Interviewer: The target is a bacterial DUF6881 domain-containing protein: MNYILVEWIHDLPDEPSLLLSELDQQQNEVRKIEVFPNGKVGYASSGFEVGGTRLSIEPIPDLNEIASDPQFKPRYISKEEFEKFWNENVIR

The starting nanobody, numbered sequentially along its chain, is: QLQLVESGGGLVQAGGSLRLSCTASGSAYGMGWFRQGPGKEREFVAVIYLQTDSTYYVDSVKGRFTISRDNAKNTLYLQMNSLKSEDTAVYYCAAKKRILSPTQYWGKGTRVTVSS

Designer: All the structures and binding effects here come from computation, not measurement.

Interviewer: Binder R98 rests against target W8 and hydrogen-bonds to Q71. Would R98->Q hurt binding?

Designer: No, the prediction shows no real effect. Q98 keeps the W8 contact and loses the hydrogen bond, which suggests that bond contributes little. The starting design remains the reference for comparison.

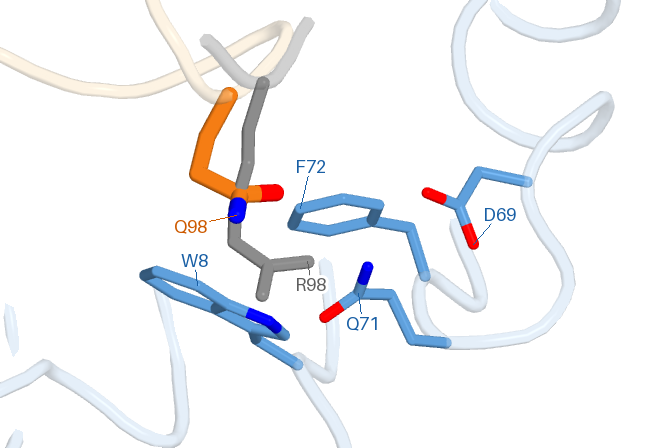
R98->Q near target W8, Q71 and F72, with the old side chain gray, the new one orange and target residues blue. Only one of the repeated predictions is pictured each time, with dashes for its possible hydrogen bonds; the text goes by what most predictions agree on, which may be fewer bonds.

Interviewer: Binder I99 contacts target P61, E65, I66 and F72, while L100 meets target V6, I60, I66 and F72. Does I99->V with L100->Y make a better binder?

Designer: No, it is predicted to be poorer, so neither is kept. The mutant has no reliable bound structure. Valine may underfill this hydrophobic patch, or tyrosine may crowd it, but their effects can't be separated.

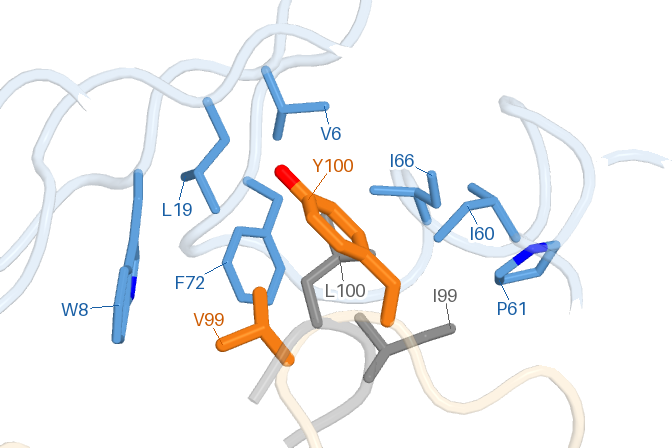
I99->V and L100->Y with target V6, I60, P61, I66 and F72.

Interviewer: Binder K96 forms a salt bridge with target E58. What is the expected outcome of K96->Y?

Designer: Diminished binding is expected, so lysine stays. The mutant can't be placed with confidence, but a neutral ring cannot form that salt bridge, which plausibly explains the loss.

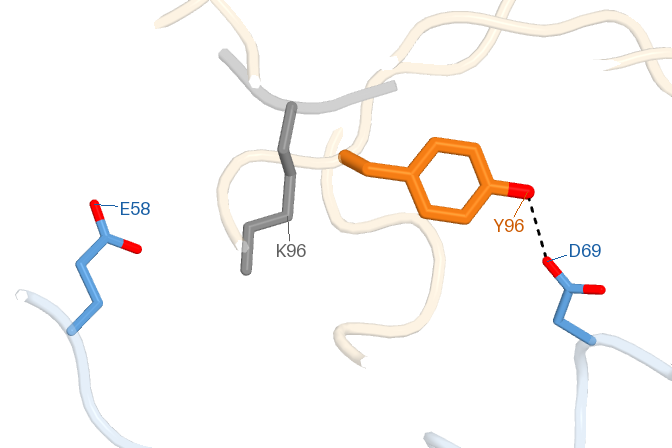
K96->Y with target E58 and D69.

Interviewer: Binder R98 touches target W8 and Q71, and binder Q104 only grazes I57 and E58. Should I prioritize R98->Y with Q104->G?

Designer: There is no particular reason to: predicted binding is unchanged, and the reference stands. Y98 lies against target W8 and L12, G104 makes no lasting contact, and binder T103 gains a hydrogen bond to target E58. The gains and losses may cancel, or all be small.

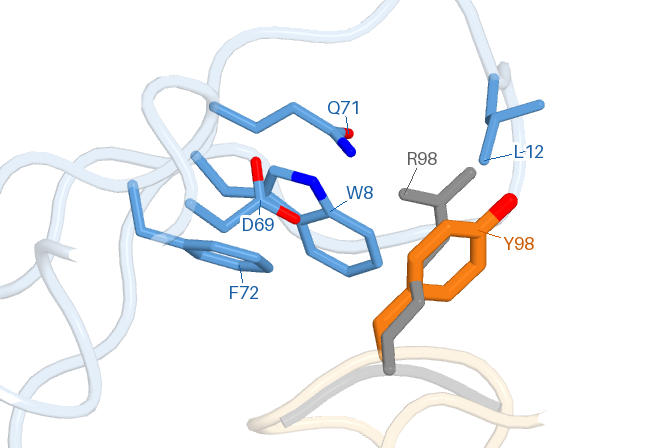
R98->Y with target W8, L12 and Q71.

Interviewer: Binder Y56 brushes target P61, D62 and E65. What is the net effect of Y56->I?

Designer: No net effect is predicted, so tyrosine stays. Isoleucine settles against target P59, apparently trading one modest contact for another.

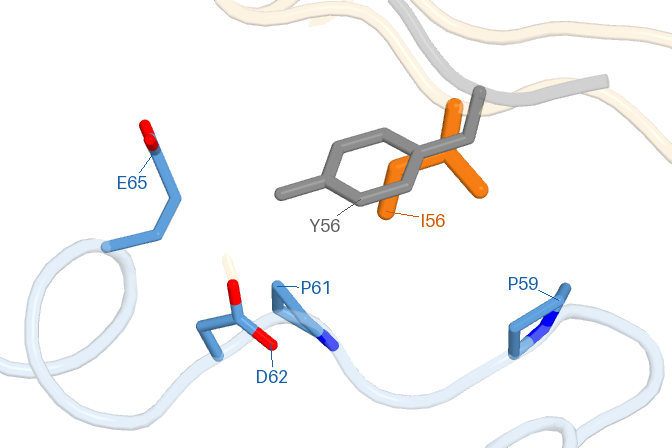
Y56->I with target P59, P61, D62 and E65.

Interviewer: Back at binder K96 and its salt bridge to target E58, would K96->R hurt?

Designer: No, computed binding is about the same, and we keep lysine. Arginine preserves the salt bridge and also leans on E58. Taken with the tyrosine mutant, this suggests that positive charge matters more here than exact shape.

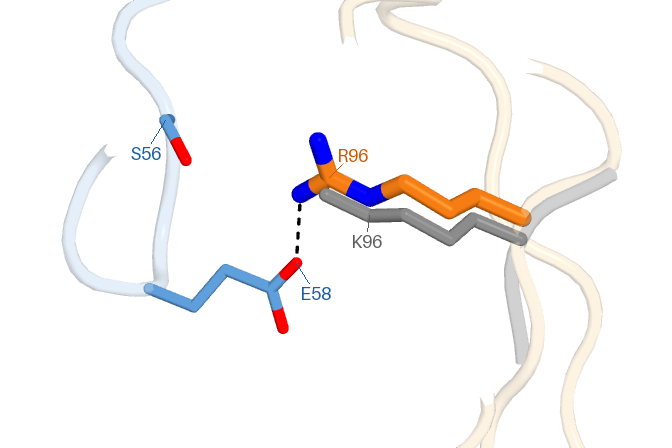
K96->R with target S56 and E58.

Interviewer: Binder Y29 hydrogen-bonds to target S68 and sits against D69. Is the Y29->K mutant better than the reference?

Designer: Yes, it is predicted to bind better and becomes the reference. K29 has no persistent target contact. Elsewhere, binder Y56 gains a hydrogen bond to the backbone of target D62, and binder I99 loses touch with P61. These contacts don't clearly explain the gain, though a positive charge may suit the acidic surface around target E65 and D69.

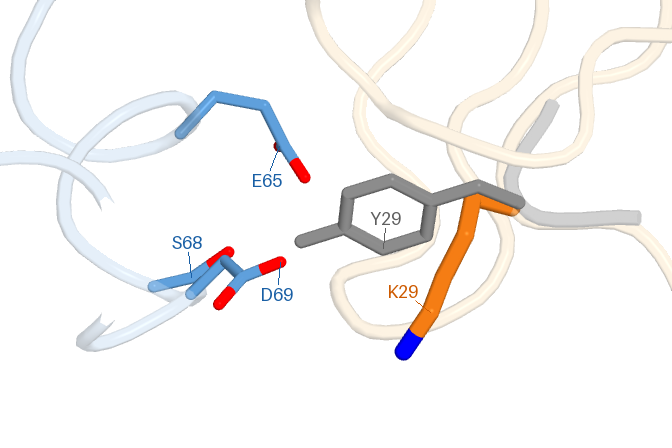
Y29->K with target E65, S68 and D69.

Interviewer: Binder V47 only just reaches target E58. What should I expect from V47->D?

Designer: A large drop in predicted binding, so valine stays. No dependable bound arrangement emerges. Aspartate would put a negative charge beside E58, possibly with little water around it, so even a marginal contact position can be costly to change.

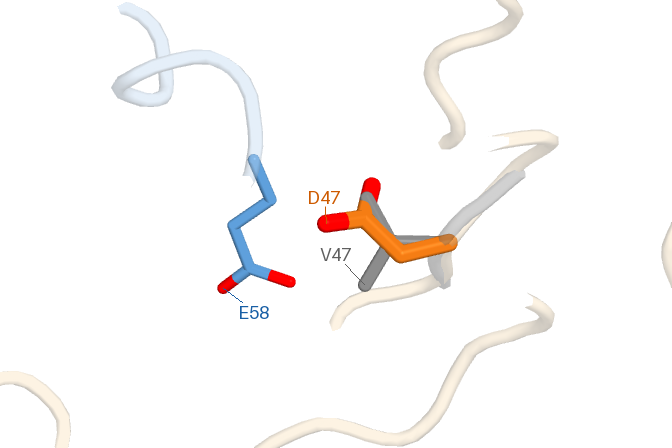
V47->D, laid onto the reference's pose, with target E58.

Interviewer: Binder S54 hydrogen-bonds to target E65. Does S54->D deserve priority?

Designer: Not particularly. Modelled binding is about level, and serine stays. Aspartate replaces the hydrogen bond with a like charge close to E65, so the contacts don't explain the tolerance. Perhaps water screens the repulsion here.

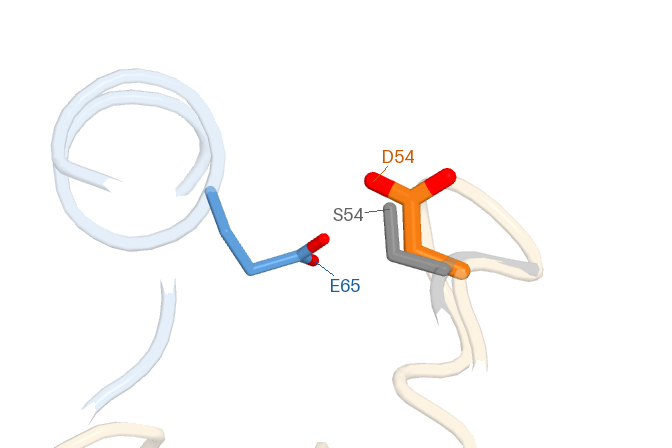
S54->D with target E65.

Interviewer: Binder Y49 lies against target P61 and E65. What does Y49->H do overall?

Designer: It gives a large net loss in predicted binding and is dropped. The mutant's placement is uncertain, but the smaller, more polar histidine ring probably covers the proline less well.

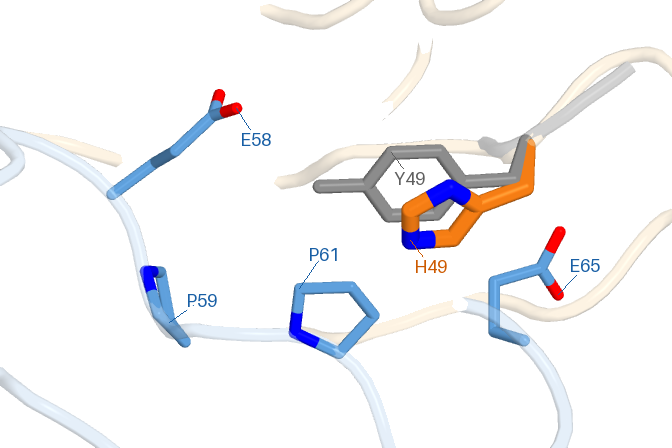
Y49->H, laid onto the reference's pose, with target E58, P59, P61 and E65.

Interviewer: Binder G30 has no consistent contact with the target. Would G30->S hurt?

Designer: No, it is actually predicted to help, and it joins the reference. Serine itself only skims target E58. However, binder Y49 gains a hydrogen bond to the backbone of target P59, and the backbones of binder Q51 and T52 bond to target E65, while binder S54 loses its bond there. Replacing a flexible glycine may steady the neighbouring loops.

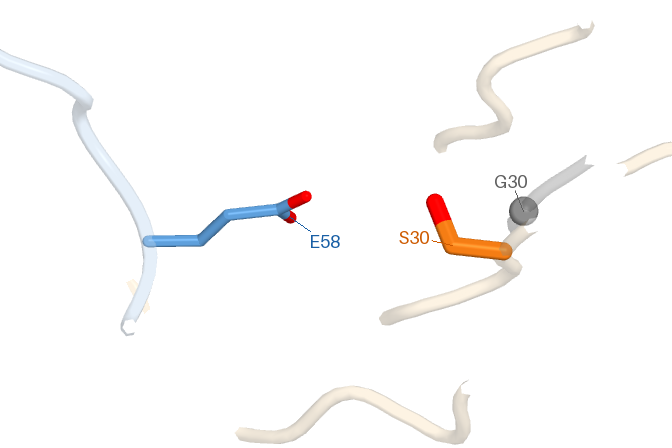
G30->S with target E58.

Interviewer: Binder Y49 now hydrogen-bonds to target E58 and the P59 backbone, besides covering P61 and E65. Does Y49->F give a better binder?

Designer: No, the two are predicted to be on par, so tyrosine stays. Phenylalanine loses both hydrogen bonds but keeps the packing. Given the histidine result, the larger, more hydrophobic ring seems to be what counts, and the hydroxyl looks optional.

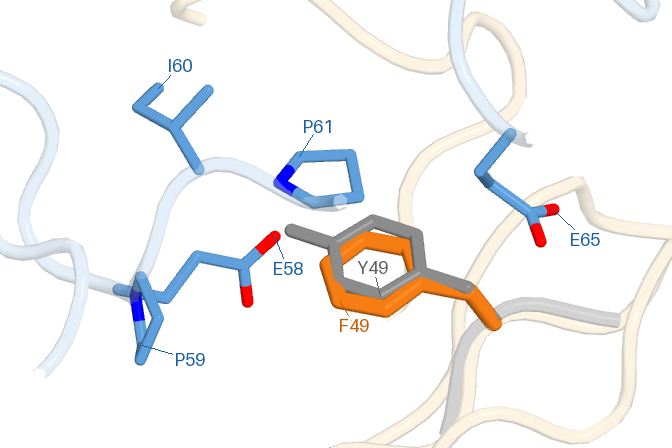
Y49->F with target E58, P59, P61 and E65.

Interviewer: Binder T52 nestles against target E65, bonding through side chain and backbone, and binder R98 now touches W8 and F72. What is expected from T52->Q with R98->Y?

Designer: Improved binding is expected, and both are carried forward. Q52 keeps the backbone bond and contacts target N64 and E65, while Y98 meets target W8 and L12. Binder V47 also closes onto E58, and binder S54 regains its bond to E65. Broader packing may explain the gain, but neither substitution appears alone, and R98->Y was part of a neutral pair earlier, so neither gets sole credit.

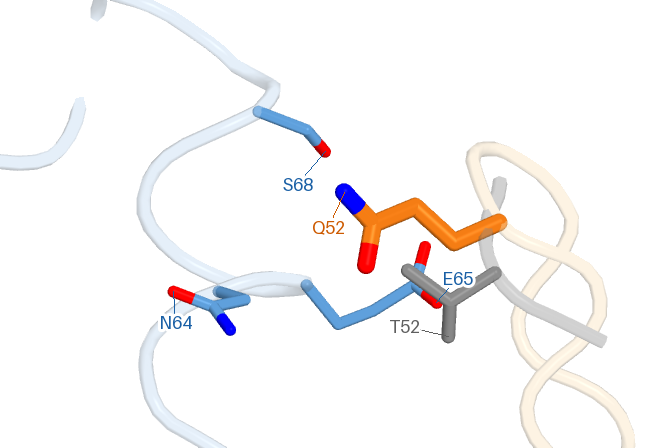
T52->Q with target N64, E65 and S68.

Interviewer: Binder Y56 now covers target P59 and P61 and bonds to the D62 backbone, while binder Y98 rests on W8 and L12. Should I prioritize Y56->L with Y98->H?

Designer: No, predicted binding falls, and both tyrosines stay. L56 hardly reaches the prolines and lacks the D62 bond. H98 keeps both its partners, and binder S101 gains contact with W8. But binder V47 loses its packing and Y49 its hydrogen bond with target E58, and binder Q51 loses its bond to E65. Position 56 looks the likelier cause, yet isoleucine was tolerated there when the tyrosine was less engaged, and histidine may contribute.

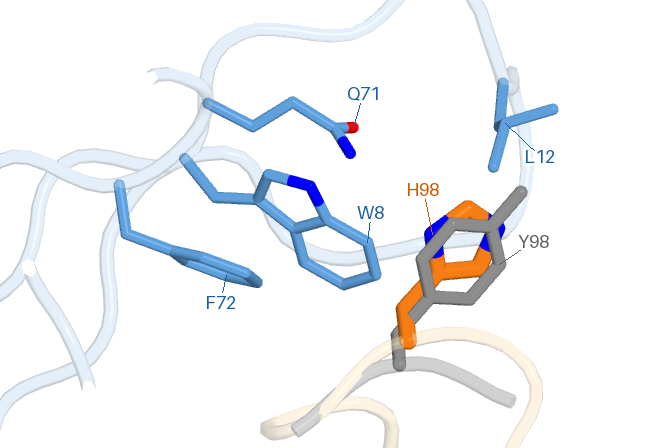
Y98->H with target W8, L12, Q71 and F72.

Interviewer: Binder P102 makes only glancing contact with target E15. What is the net effect of P102->Q?

Designer: A net gain in computed binding, making this the reference. Glutamine hydrogen-bonds to the backbones of target G52 and R54 and lies along T53 and R54, while its own backbone also bonds to R54. Binder Y98 adds target Q71, and binder I99 trades P61 and E65 for I66. Unlike proline, glutamine offers a side-chain amide and a backbone NH, so it probably pairs better with this target loop.

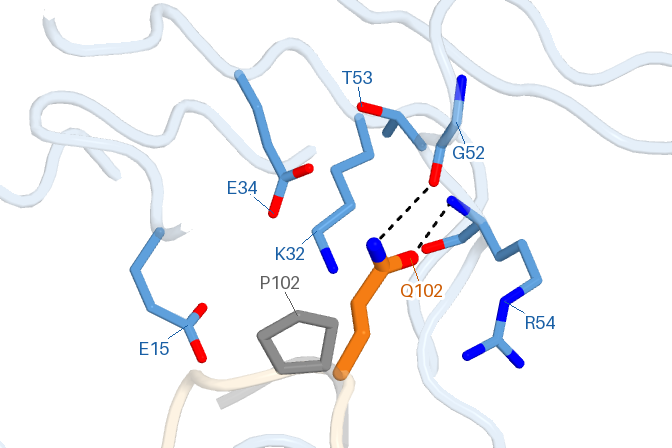
P102->Q with target E15, G52, T53 and R54.

Interviewer: With binder Q102 held against target G52, T53 and R54, would Q102->W hurt?

Designer: Yes, it is predicted to hurt badly, so glutamine stays. Tryptophan contacts target E34, T53 and R54, hydrogen-bonds to E34 and bonds through its backbone to E15, while binder Q52 picks up target N64. But the bonds to G52 and R54 are gone, and the bulky ring's new contacts apparently cannot replace them.

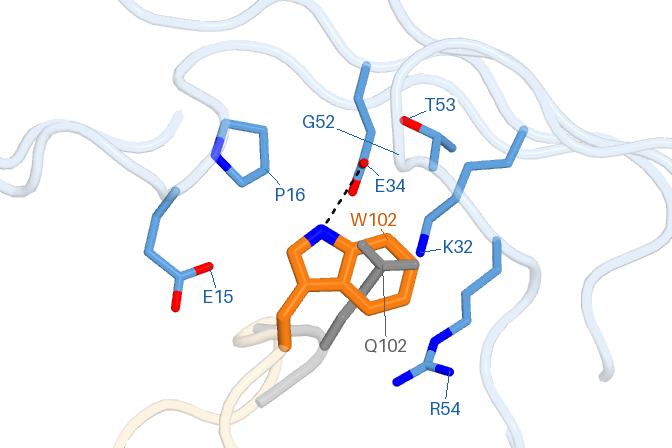
Q102->W with target E15, E34, G52, T53 and R54.

Interviewer: Which design is best overall?

Designer: The one carrying Y29->K, G30->S, T52->Q, R98->Y and P102->Q. It is predicted to bind far better than the start, with a confidently modelled interface in which binder K29 now forms a salt bridge with target D69. Its sequence is: QLQLVESGGGLVQAGGSLRLSCTASGSAKSMGWFRQGPGKEREFVAVIYLQQDSTYYVDSVKGRFTISRDNAKNTLYLQMNSLKSEDTAVYYCAAKKYILSQTQYWGKGTRVTVSS

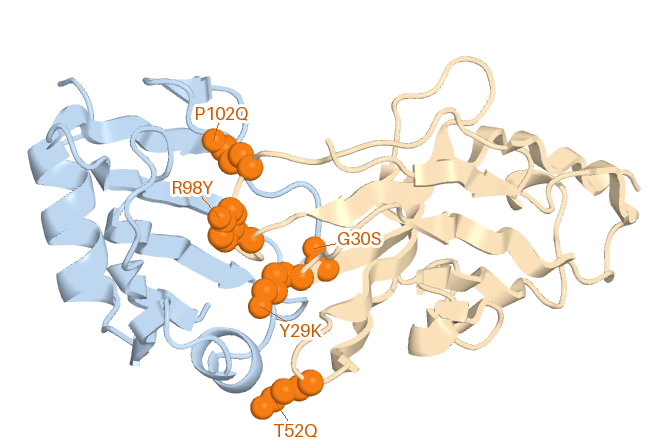
The whole final complex, with the target pale blue, the binder pale orange and the side chains that differ from the start as orange spheres.

Interviewer: What does this target want from a binder?

Designer: The predictions favor a hydrophobic centre with well-matched polar partners around it. Binder I99 and L100 fill the patch formed by target V6, I60, I66 and F72, while binder F34, F44 and W106 cover target I57 to P59. Position 49 wants tyrosine or phenylalanine against target P61, and tyrosine at 56 seems worth keeping once it engages both prolines. Position 98 is more forgiving, with every variant touching target W8.

For the target's acidic residues, the predictions favor lysine or arginine at binder 96 opposite E58, and lysine at 29 near D69. They also favor serine at 30, glutamine at 52 together with tyrosine at 98, and glutamine at 102 to bond with the target's loop backbone.

They argue against aspartate at binder 47, histidine at 49 and tryptophan at 102 most strongly. Also best avoided are tyrosine at 96, valine at 99 paired with tyrosine at 100, and leucine at 56 paired with histidine at 98.